# Substitutions at a nanobody–cupin interface

The target was a cupin domain-containing protein from Burkholderia.

Target sequence: MQIVDVLGIAGQIDVRYFNRVVARSGDQVVRMSVMTEPFGWHRHDNADEVFVGIDGTLVLEVLEGDAVACVRLQRGQLATVPRGTVHRTRPEGGRSVNLTVESADASTEWCDGPAT

Starting nanobody, numbered sequentially along the chain: EVQLVESGGGLVQPGGSLRLSCAASGFTFDYFYMSWVRQAPGKGLEWIGRINYEDYTNYNPSLESLVTISRDNSKNTLYLQMNSLRAEDTATYYCARDLGGRAAGDLSFLDYWGQGTTVTVSS

A model of the two together, with the target as the first chain:
Amino acid sequence: MQIVDVLGIAGQIDVRYFNRVVARSGDQVVRMSVMTEPFGWHRHDNADEVFVGIDGTLVLEVLEGDAVACVRLQRGQLATVPRGTVHRTRPEGGRSVNLTVESADASTEWCDGPAT
Amino acid sequence: EVQLVESGGGLVQPGGSLRLSCAASGFTFDYFYMSWVRQAPGKGLEWIGRINYEDYTNYNPSLESLVTISRDNSKNTLYLQMNSLRAEDTATYYCARDLGGRAAGDLSFLDYWGQGTTVTVSS
Repeated sequence: MQIVDVLGIAGQIDVRYFNRVVARSGDQVVRMSVMTEPFGWHRHDNADEVFVGIDGTLVLEVLEGDAVACVRLQRGQLATVPRGTVHRTRPEGGRSVNLTVESADASTEWCDGPAT
Repeated sequence: EVQLVESGGGLVQPGGSLRLSCAASGFTFDYFYMSWVRQAPGKGLEWIGRINYEDYTNYNPSLESLVTISRDNSKNTLYLQMNSLRAEDTATYYCARDLGGRAAGDLSFLDYWGQGTTVTVSS
């Protein structure tokens, strides 16, 4: 059994986007993300994705038809993005740290954002 | 400052083998995925594969039988073993730091690249 210090790792990251697997459980993986810029619009047709706020505020933007719903995840908050849902993430206040939990075989389909 | 220096390129006979190395410095090596990419003369960039900090690998399916990627975190070194080389494997081979894009092989997530080492497969 190995302890992963997510906040310790995040404190050493100084790039626009960082993602890696930090734990595995069966066919599910836990990933960490550190970001200072938005991650683009996408969807996962084959997996639900749980987001867990670790540090800073992560803004989840979700397309509901032509409208965008925003959810703010602070430390200790979590939300599930169902499969097939077009979404993106961005830090609020310059920097965010989060975990995700999803199937190890989750696919990513890049998408256009909302119509302007 | 991030530095990646490839070595081990050169002339090799068809059917031969070659091991490339990439010495990394200026960052915490074992936090990052690392990728290999190649570019044949007159061609575009072709992603070869990547390896995470725990030695899990993803490979370009068209190259998977040719290559093995490994790393030694105690030496901050990335390796590419190539076997059964063909003339079409002649290329410049680059190592790159990989930010961990969810789709393996997405070159937009490779933020620092080495200068490359040239492999020529020729009789």

All structures and outcomes here came from computed predictions, and none from measurement.

## CDR1, CDR3 and the target's I9–V21 stretch

The first step, Y31→G, removed a CDR1 tyrosine that lay against target I9, Q12 and F18 and hydrogen-bonded to Q12. Predicted affinity was lower than for the starting design, which remained the current lead. The variant could not be placed reliably on the target, perhaps because glycine left that patch uncovered and loosened the loop.

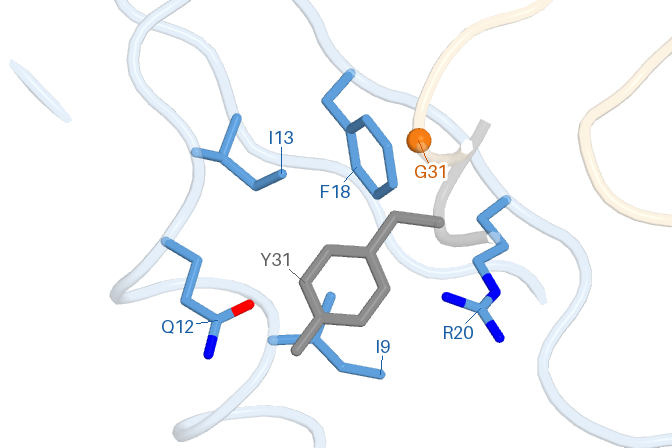
Y31→G beside target I9, Q12 and F18, with the old side chain gray, the new one orange and target residues blue. The close-ups each come from a single predicted structure, whose polar contacts are dashed; the text follows the consensus of the predictions, so the two can differ.

R97→V replaced a CDR3 arginine that only grazed target V15. When it was introduced, predicted binding was essentially unchanged, and it was not kept. The valine made no stable contact. Gains elsewhere, including binder F32 against target I13 and V15, may have offset losses such as the hydrogen bonds to target Q12 and R16.

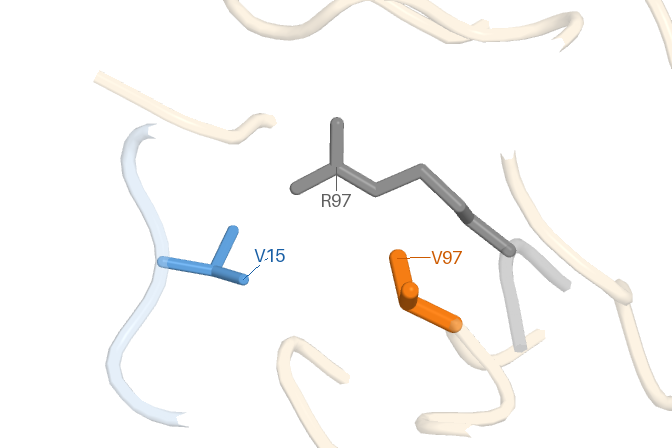
R97→V near target V15.

The next step combined Y53→N, L99→R and R102→G. Binder Y53 had touched target R20 and V21, L99 had rested on target V15 and Y17 with a backbone hydrogen bond to N19, and R102 had formed salt bridges with target E49 and E102. The thing to know about this trio is that it weakened the predicted interaction and was dropped. No dependable binding mode emerged, and with several contacts disturbed together, no single substitution could be blamed.

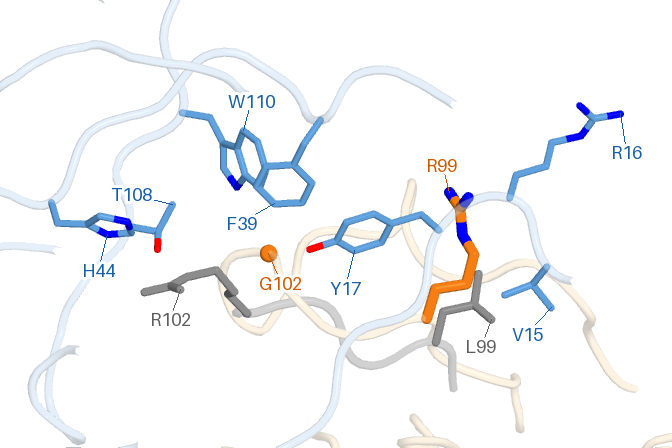
R102→G and L99→R among target V15, R16, Y17, F39 and W110.

T28→F enlarged a CDR1 residue that brushed target Q12. The variant showed about the same predicted binding and was set aside. The ring settled against Q12 while binder Y31 lost its hydrogen bond to that residue, possibly an even trade.

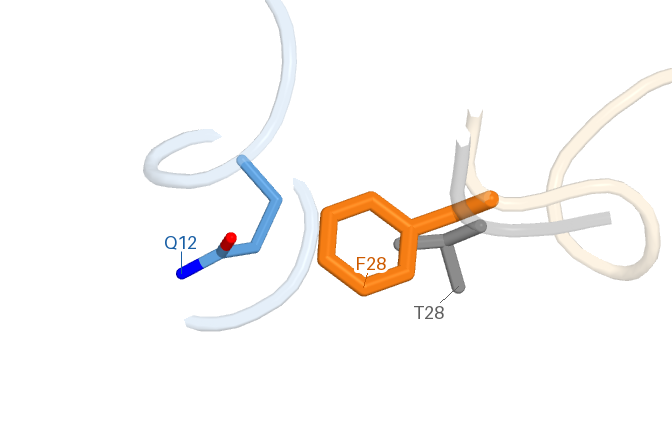
T28→F beside target Q12.

G100→S and F109→Q came together in CDR3, where the glycine had skimmed target Y17, N19 and R31 and the phenylalanine had leaned on target Y17 and F39. Modelled with the target, the variant seemed a weaker binder and was discarded. Its placement was uncertain. A polar amide may have suited the aromatic patch poorly, though the serine could also have contributed.

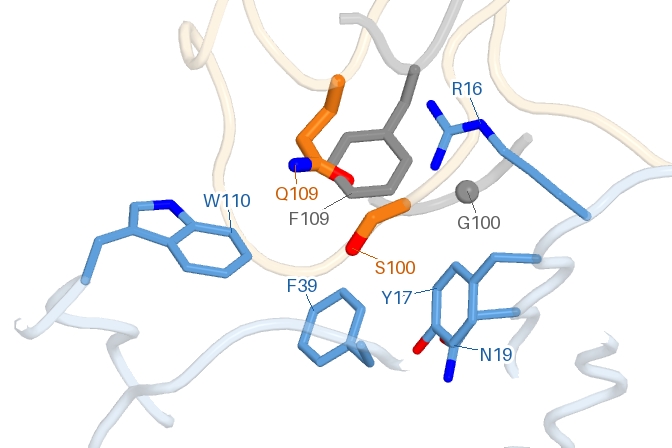
F109→Q and G100→S near target Y17, N19 and F39.

## Around target F18 and R20

F32→N exchanged a CDR1 ring that rested on target F18 for a small polar group. Predicted affinity fell below that of the current lead, still the starting design. No convincing complex formed, plausibly because asparagine could not replace the hydrophobic contact between two rings.

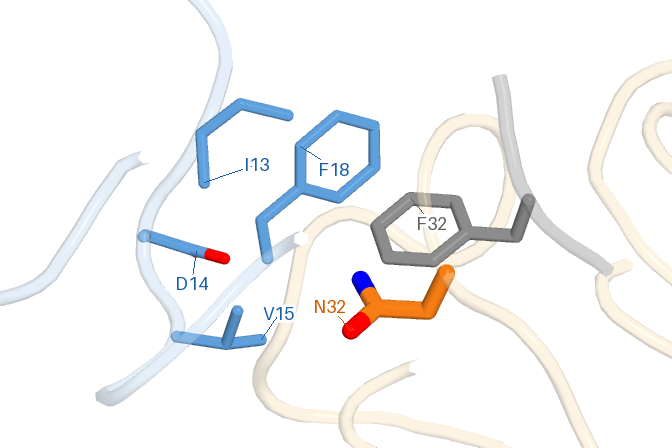
F32→N near target I13, V15 and F18.

T28→H, Y33→E and G100→Q followed as one step. Binder Y33 had lain against target R20, whereas T28 had only approached target Q12, and G100 target Y17, N19 and R31. With all three introduced, computed binding stayed much the same, and none was retained.

Binder H28 hydrogen-bonded to target Q12 in place of Y31, Q100 pressed on target N19, and E33 made only glancing contacts. Binder Y53 also reached target V22, and binder D106 hydrogen-bonded to target W110. These gains may have compensated for the missing tyrosine ring.

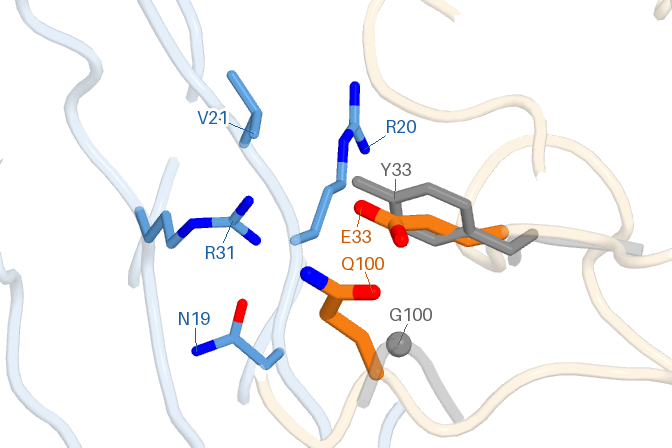
Y33→E and G100→Q beside target N19, R20, V21 and R31.

F32→P put proline in place of the ring touching target F18. This weakened the predicted interaction, so F32 stayed. The variant had no reliable pose. Proline restricts the backbone, but since asparagine had also fared worse, loss of the aromatic side chain was the simpler inference.

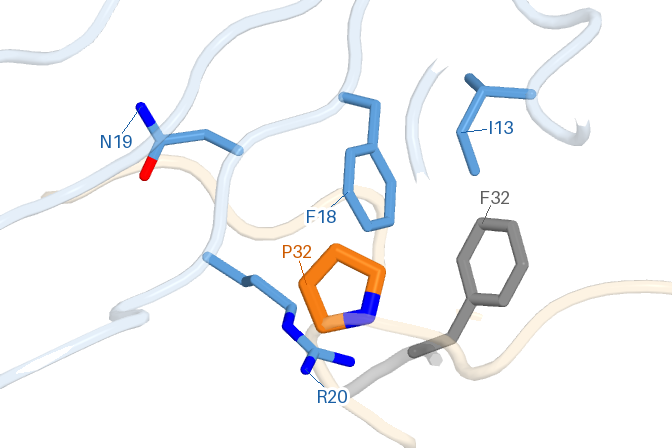
F32→P laid onto the earlier design's pose, near target I13, F18, N19 and R20.

## CDR3 and its neighbouring loops

Y56→A, R102→P and F109→L were tried together. Binder Y56 had covered target R24, and F109 target Y17 and F39. Binder R102 had paired with target E49 and E102, close to the like charge of target R31. The variant showed essentially unchanged predicted binding and was not adopted.

The proline fitted against target F39 and T108, the alanine had no lasting contact, and the leucine just reached target R16 and Y17. New packing and relief from charge repulsion may have balanced the losses, so the salt bridges appeared replaceable in this combination.

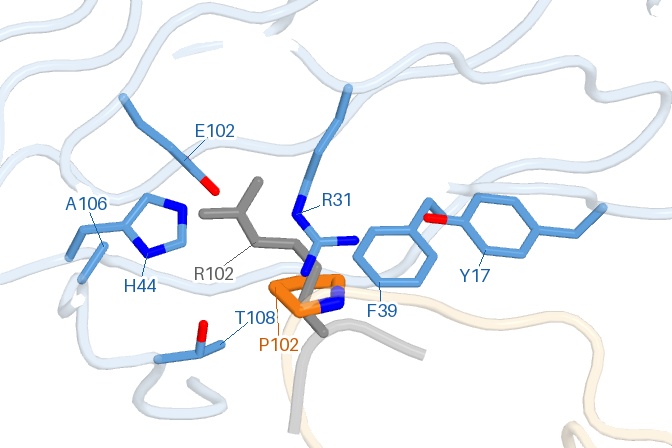
R102→P among target R31, F39, E102 and T108.

D111→T removed a negative charge from CDR3 at a residue in marginal contact with target V15. In the model, this variant appeared to bind more weakly and was rejected. It could not be positioned with confidence, which so slight an original contact did not explain.

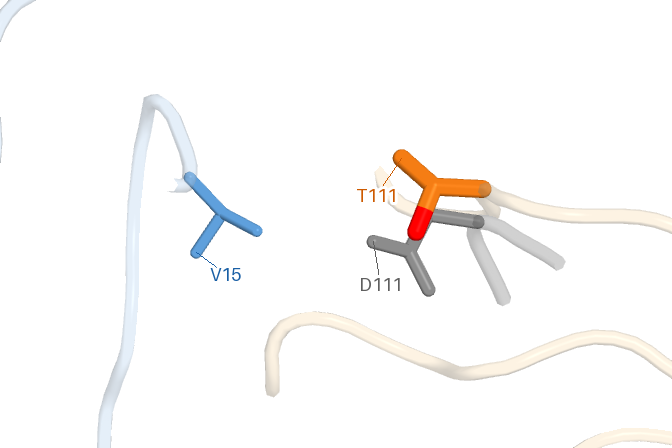
D111→T near target V15.

Y31→Q was paired with A103→P. The tyrosine had contacted target I9, Q12 and F18, while the CDR3 alanine had no consistent partner. Predicted affinity was higher than for the starting design, and the variant became the current lead.

Binder Q31 kept contact with target I9 and F18 and hydrogen-bonded to R20, while the proline met target T108. Binder T28, F32 and R102 gained packing against target Q12, I13 and R31, respectively. Unlike glycine, glutamine could still span the patch, and proline may have steadied CDR3, but their contributions were not separated.

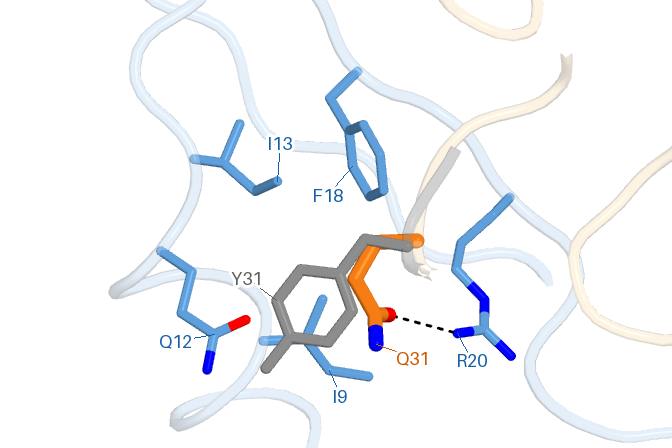
Y31→Q beside target I9, Q12, F18 and R20.

## CDR2 and target R24

N52→E placed an acid where the binder's asparagine had lightly touched target R24. When it entered the current lead, predicted binding improved greatly, and it was carried forward.

The glutamate itself held no steady contact. Binder Y33 gained a hydrogen bond to the backbone of target V21, while binder Q31 and L99 lost packing on target F18 and R16, respectively. These shifts did not explain so large a gain. Attraction to the positive R24 was one possibility, since charges act beyond touching distance.

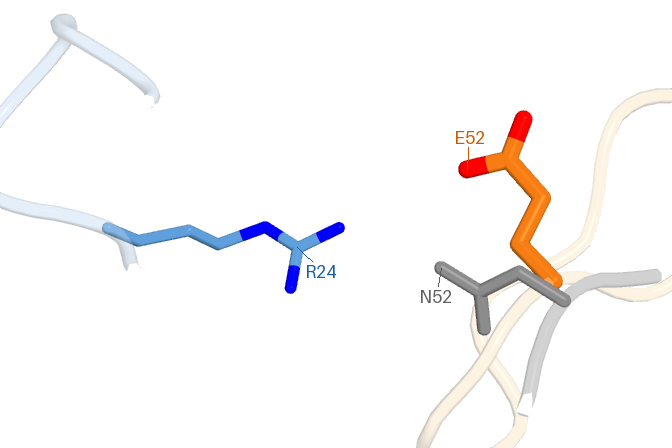
N52→E near target R24.

Y53→V, E54→D and Y56→V then shortened three CDR2 side chains. Binder Y53 had rested on target R20 and Y56 on target R24, while E54 had no regular partner. Together the substitutions strengthened the predicted interaction, and all joined the current lead.

Binder D54 and E52 now both formed salt bridges with target R24, which V56 only grazed, and binder V53 maintained the packing on target R20. Less bulk and a shorter acid may have let both carboxylates close around the arginine, although the credit belonged to the set.

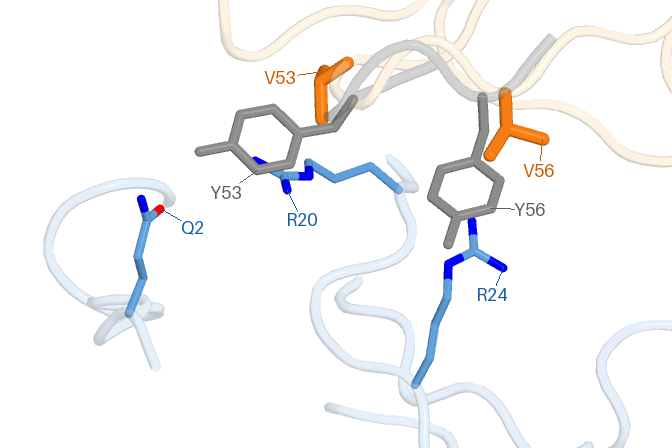
Y53→V and Y56→V beside target R20 and R24.

## From target Y17 and W110 across to R24

G100→E added an acidic side chain at a CDR3 position skirting target Y17 and N19. The variant showed far poorer predicted binding, and glycine stayed. The glutamate scarcely reached Y17, and binder L99 lost its packing on that ring. Because the similarly sized glutamine had been tolerated in an earlier combination, charge seemed a likelier cause than bulk alone.

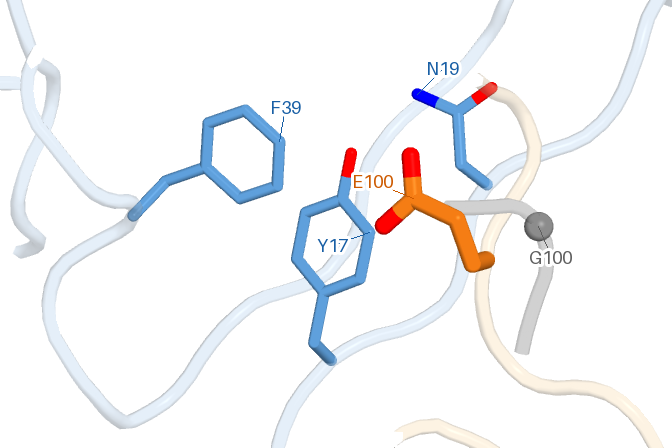
G100→E near target Y17, N19 and F39.

R102→V and P103→F altered adjacent binder residues. The arginine had bridged to target E49 and E102, lain along R31 and made a backbone hydrogen bond to W110, while the proline lightly touched target T108 and W110. Modelled in the complex, the variant seemed a much weaker binder and was dropped.

The valine met target F39 and T108, and the phenylalanine found no stable partner. Lost salt bridges may have mattered, but their loss had been tolerated in the R102→P variant. That variant had a proline in this stretch and this one had none, so loop shape may also have counted.

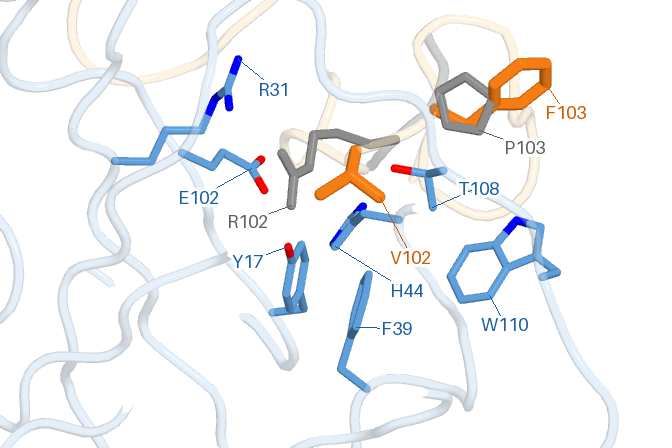
R102→V and P103→F among target R31, F39, E102, T108 and W110.

G101→L and D106→I put hydrophobic groups at binder positions that had brushed target Y17 and W110, respectively. Predicted affinity was similar to that of the current lead, which was retained. The leucine nestled against target Y17, F39 and W110, while the isoleucine remained peripheral. Binder F109 lost its packing on F39, suggesting that one hydrophobic contact had partly displaced another.

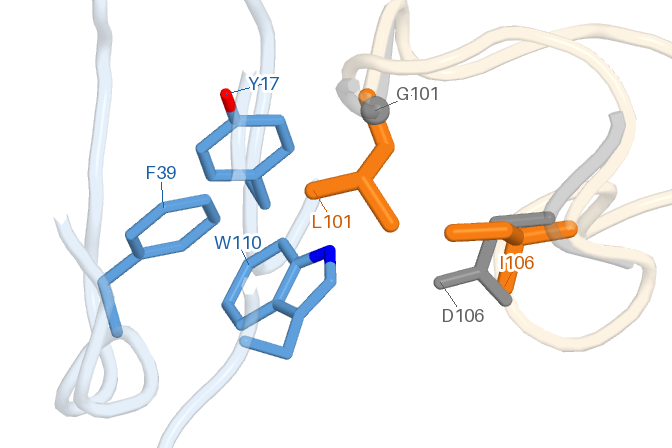
G101→L and D106→I beside target Y17, F39 and W110.

E52→K and D106→N changed two binder acids, the first salt-bridged to target R24 and the second at the fringe of target W110. When they were introduced, predicted binding was greatly weakened, and neither was kept. No trustworthy pose remained. Repulsion between lysine and R24 would fit the earlier benefit of glutamate here, although D106→N could not be excluded as a cause.

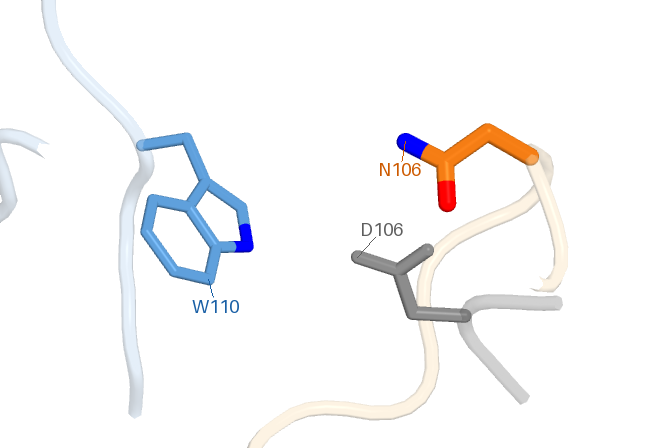
D106→N laid onto the earlier design's pose, beside target W110.

## The whole interface

The best design overall carried Y31→Q, N52→E, Y53→V, E54→D, Y56→V and A103→P. It was predicted to bind far better than the starting nanobody, with a confidently modelled interface.

Final sequence: EVQLVESGGGLVQPGGSLRLSCAASGFTFDQFYMSWVRQAPGKGLEWIGRIEVDDVTNYNPSLESLVTISRDNSKNTLYLQMNSLRAEDTATYYCARDLGGRPAGDLSFLDYWGQGTTVTVSS

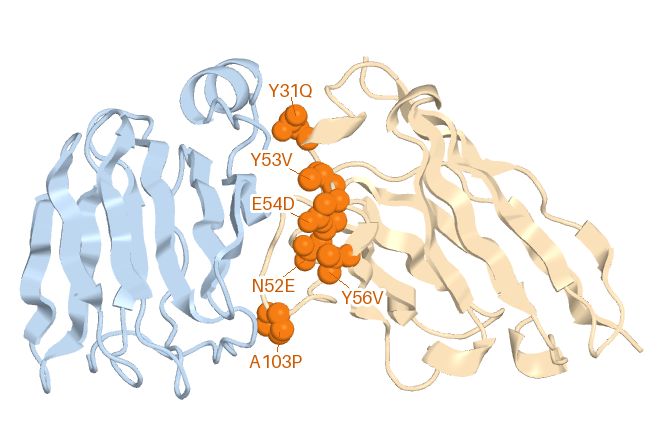
The final complex, with the target pale blue, the binder pale orange and side chains that differ from the start as orange spheres.

The predictions most clearly favored negative charge facing target R24, supplied by binder E52 and D54 with compact valines at 53 and 56. In CDR1, they favored a side chain at 31 able to reach target I9 and hydrogen-bond nearby, and an aromatic ring at 32 against target I13, V15 and F18. Binder Y33 contacted target R20 and V21, though it had been replaceable in one combination.

In CDR3, the favored design set hydrophobic L99 and F109 around target Y17, with the L99 backbone bonded to target N19. It also paired binder R102, next to a proline, with target E49 and E102. The predictions argued against glycine at binder position 31, asparagine or proline at 32, glutamate at 100, threonine at 111 and, less directly, positive charge at 52 or replacing R102 and P103 together. Extra hydrophobic contact at 28 or 101 brought no evident predicted gain.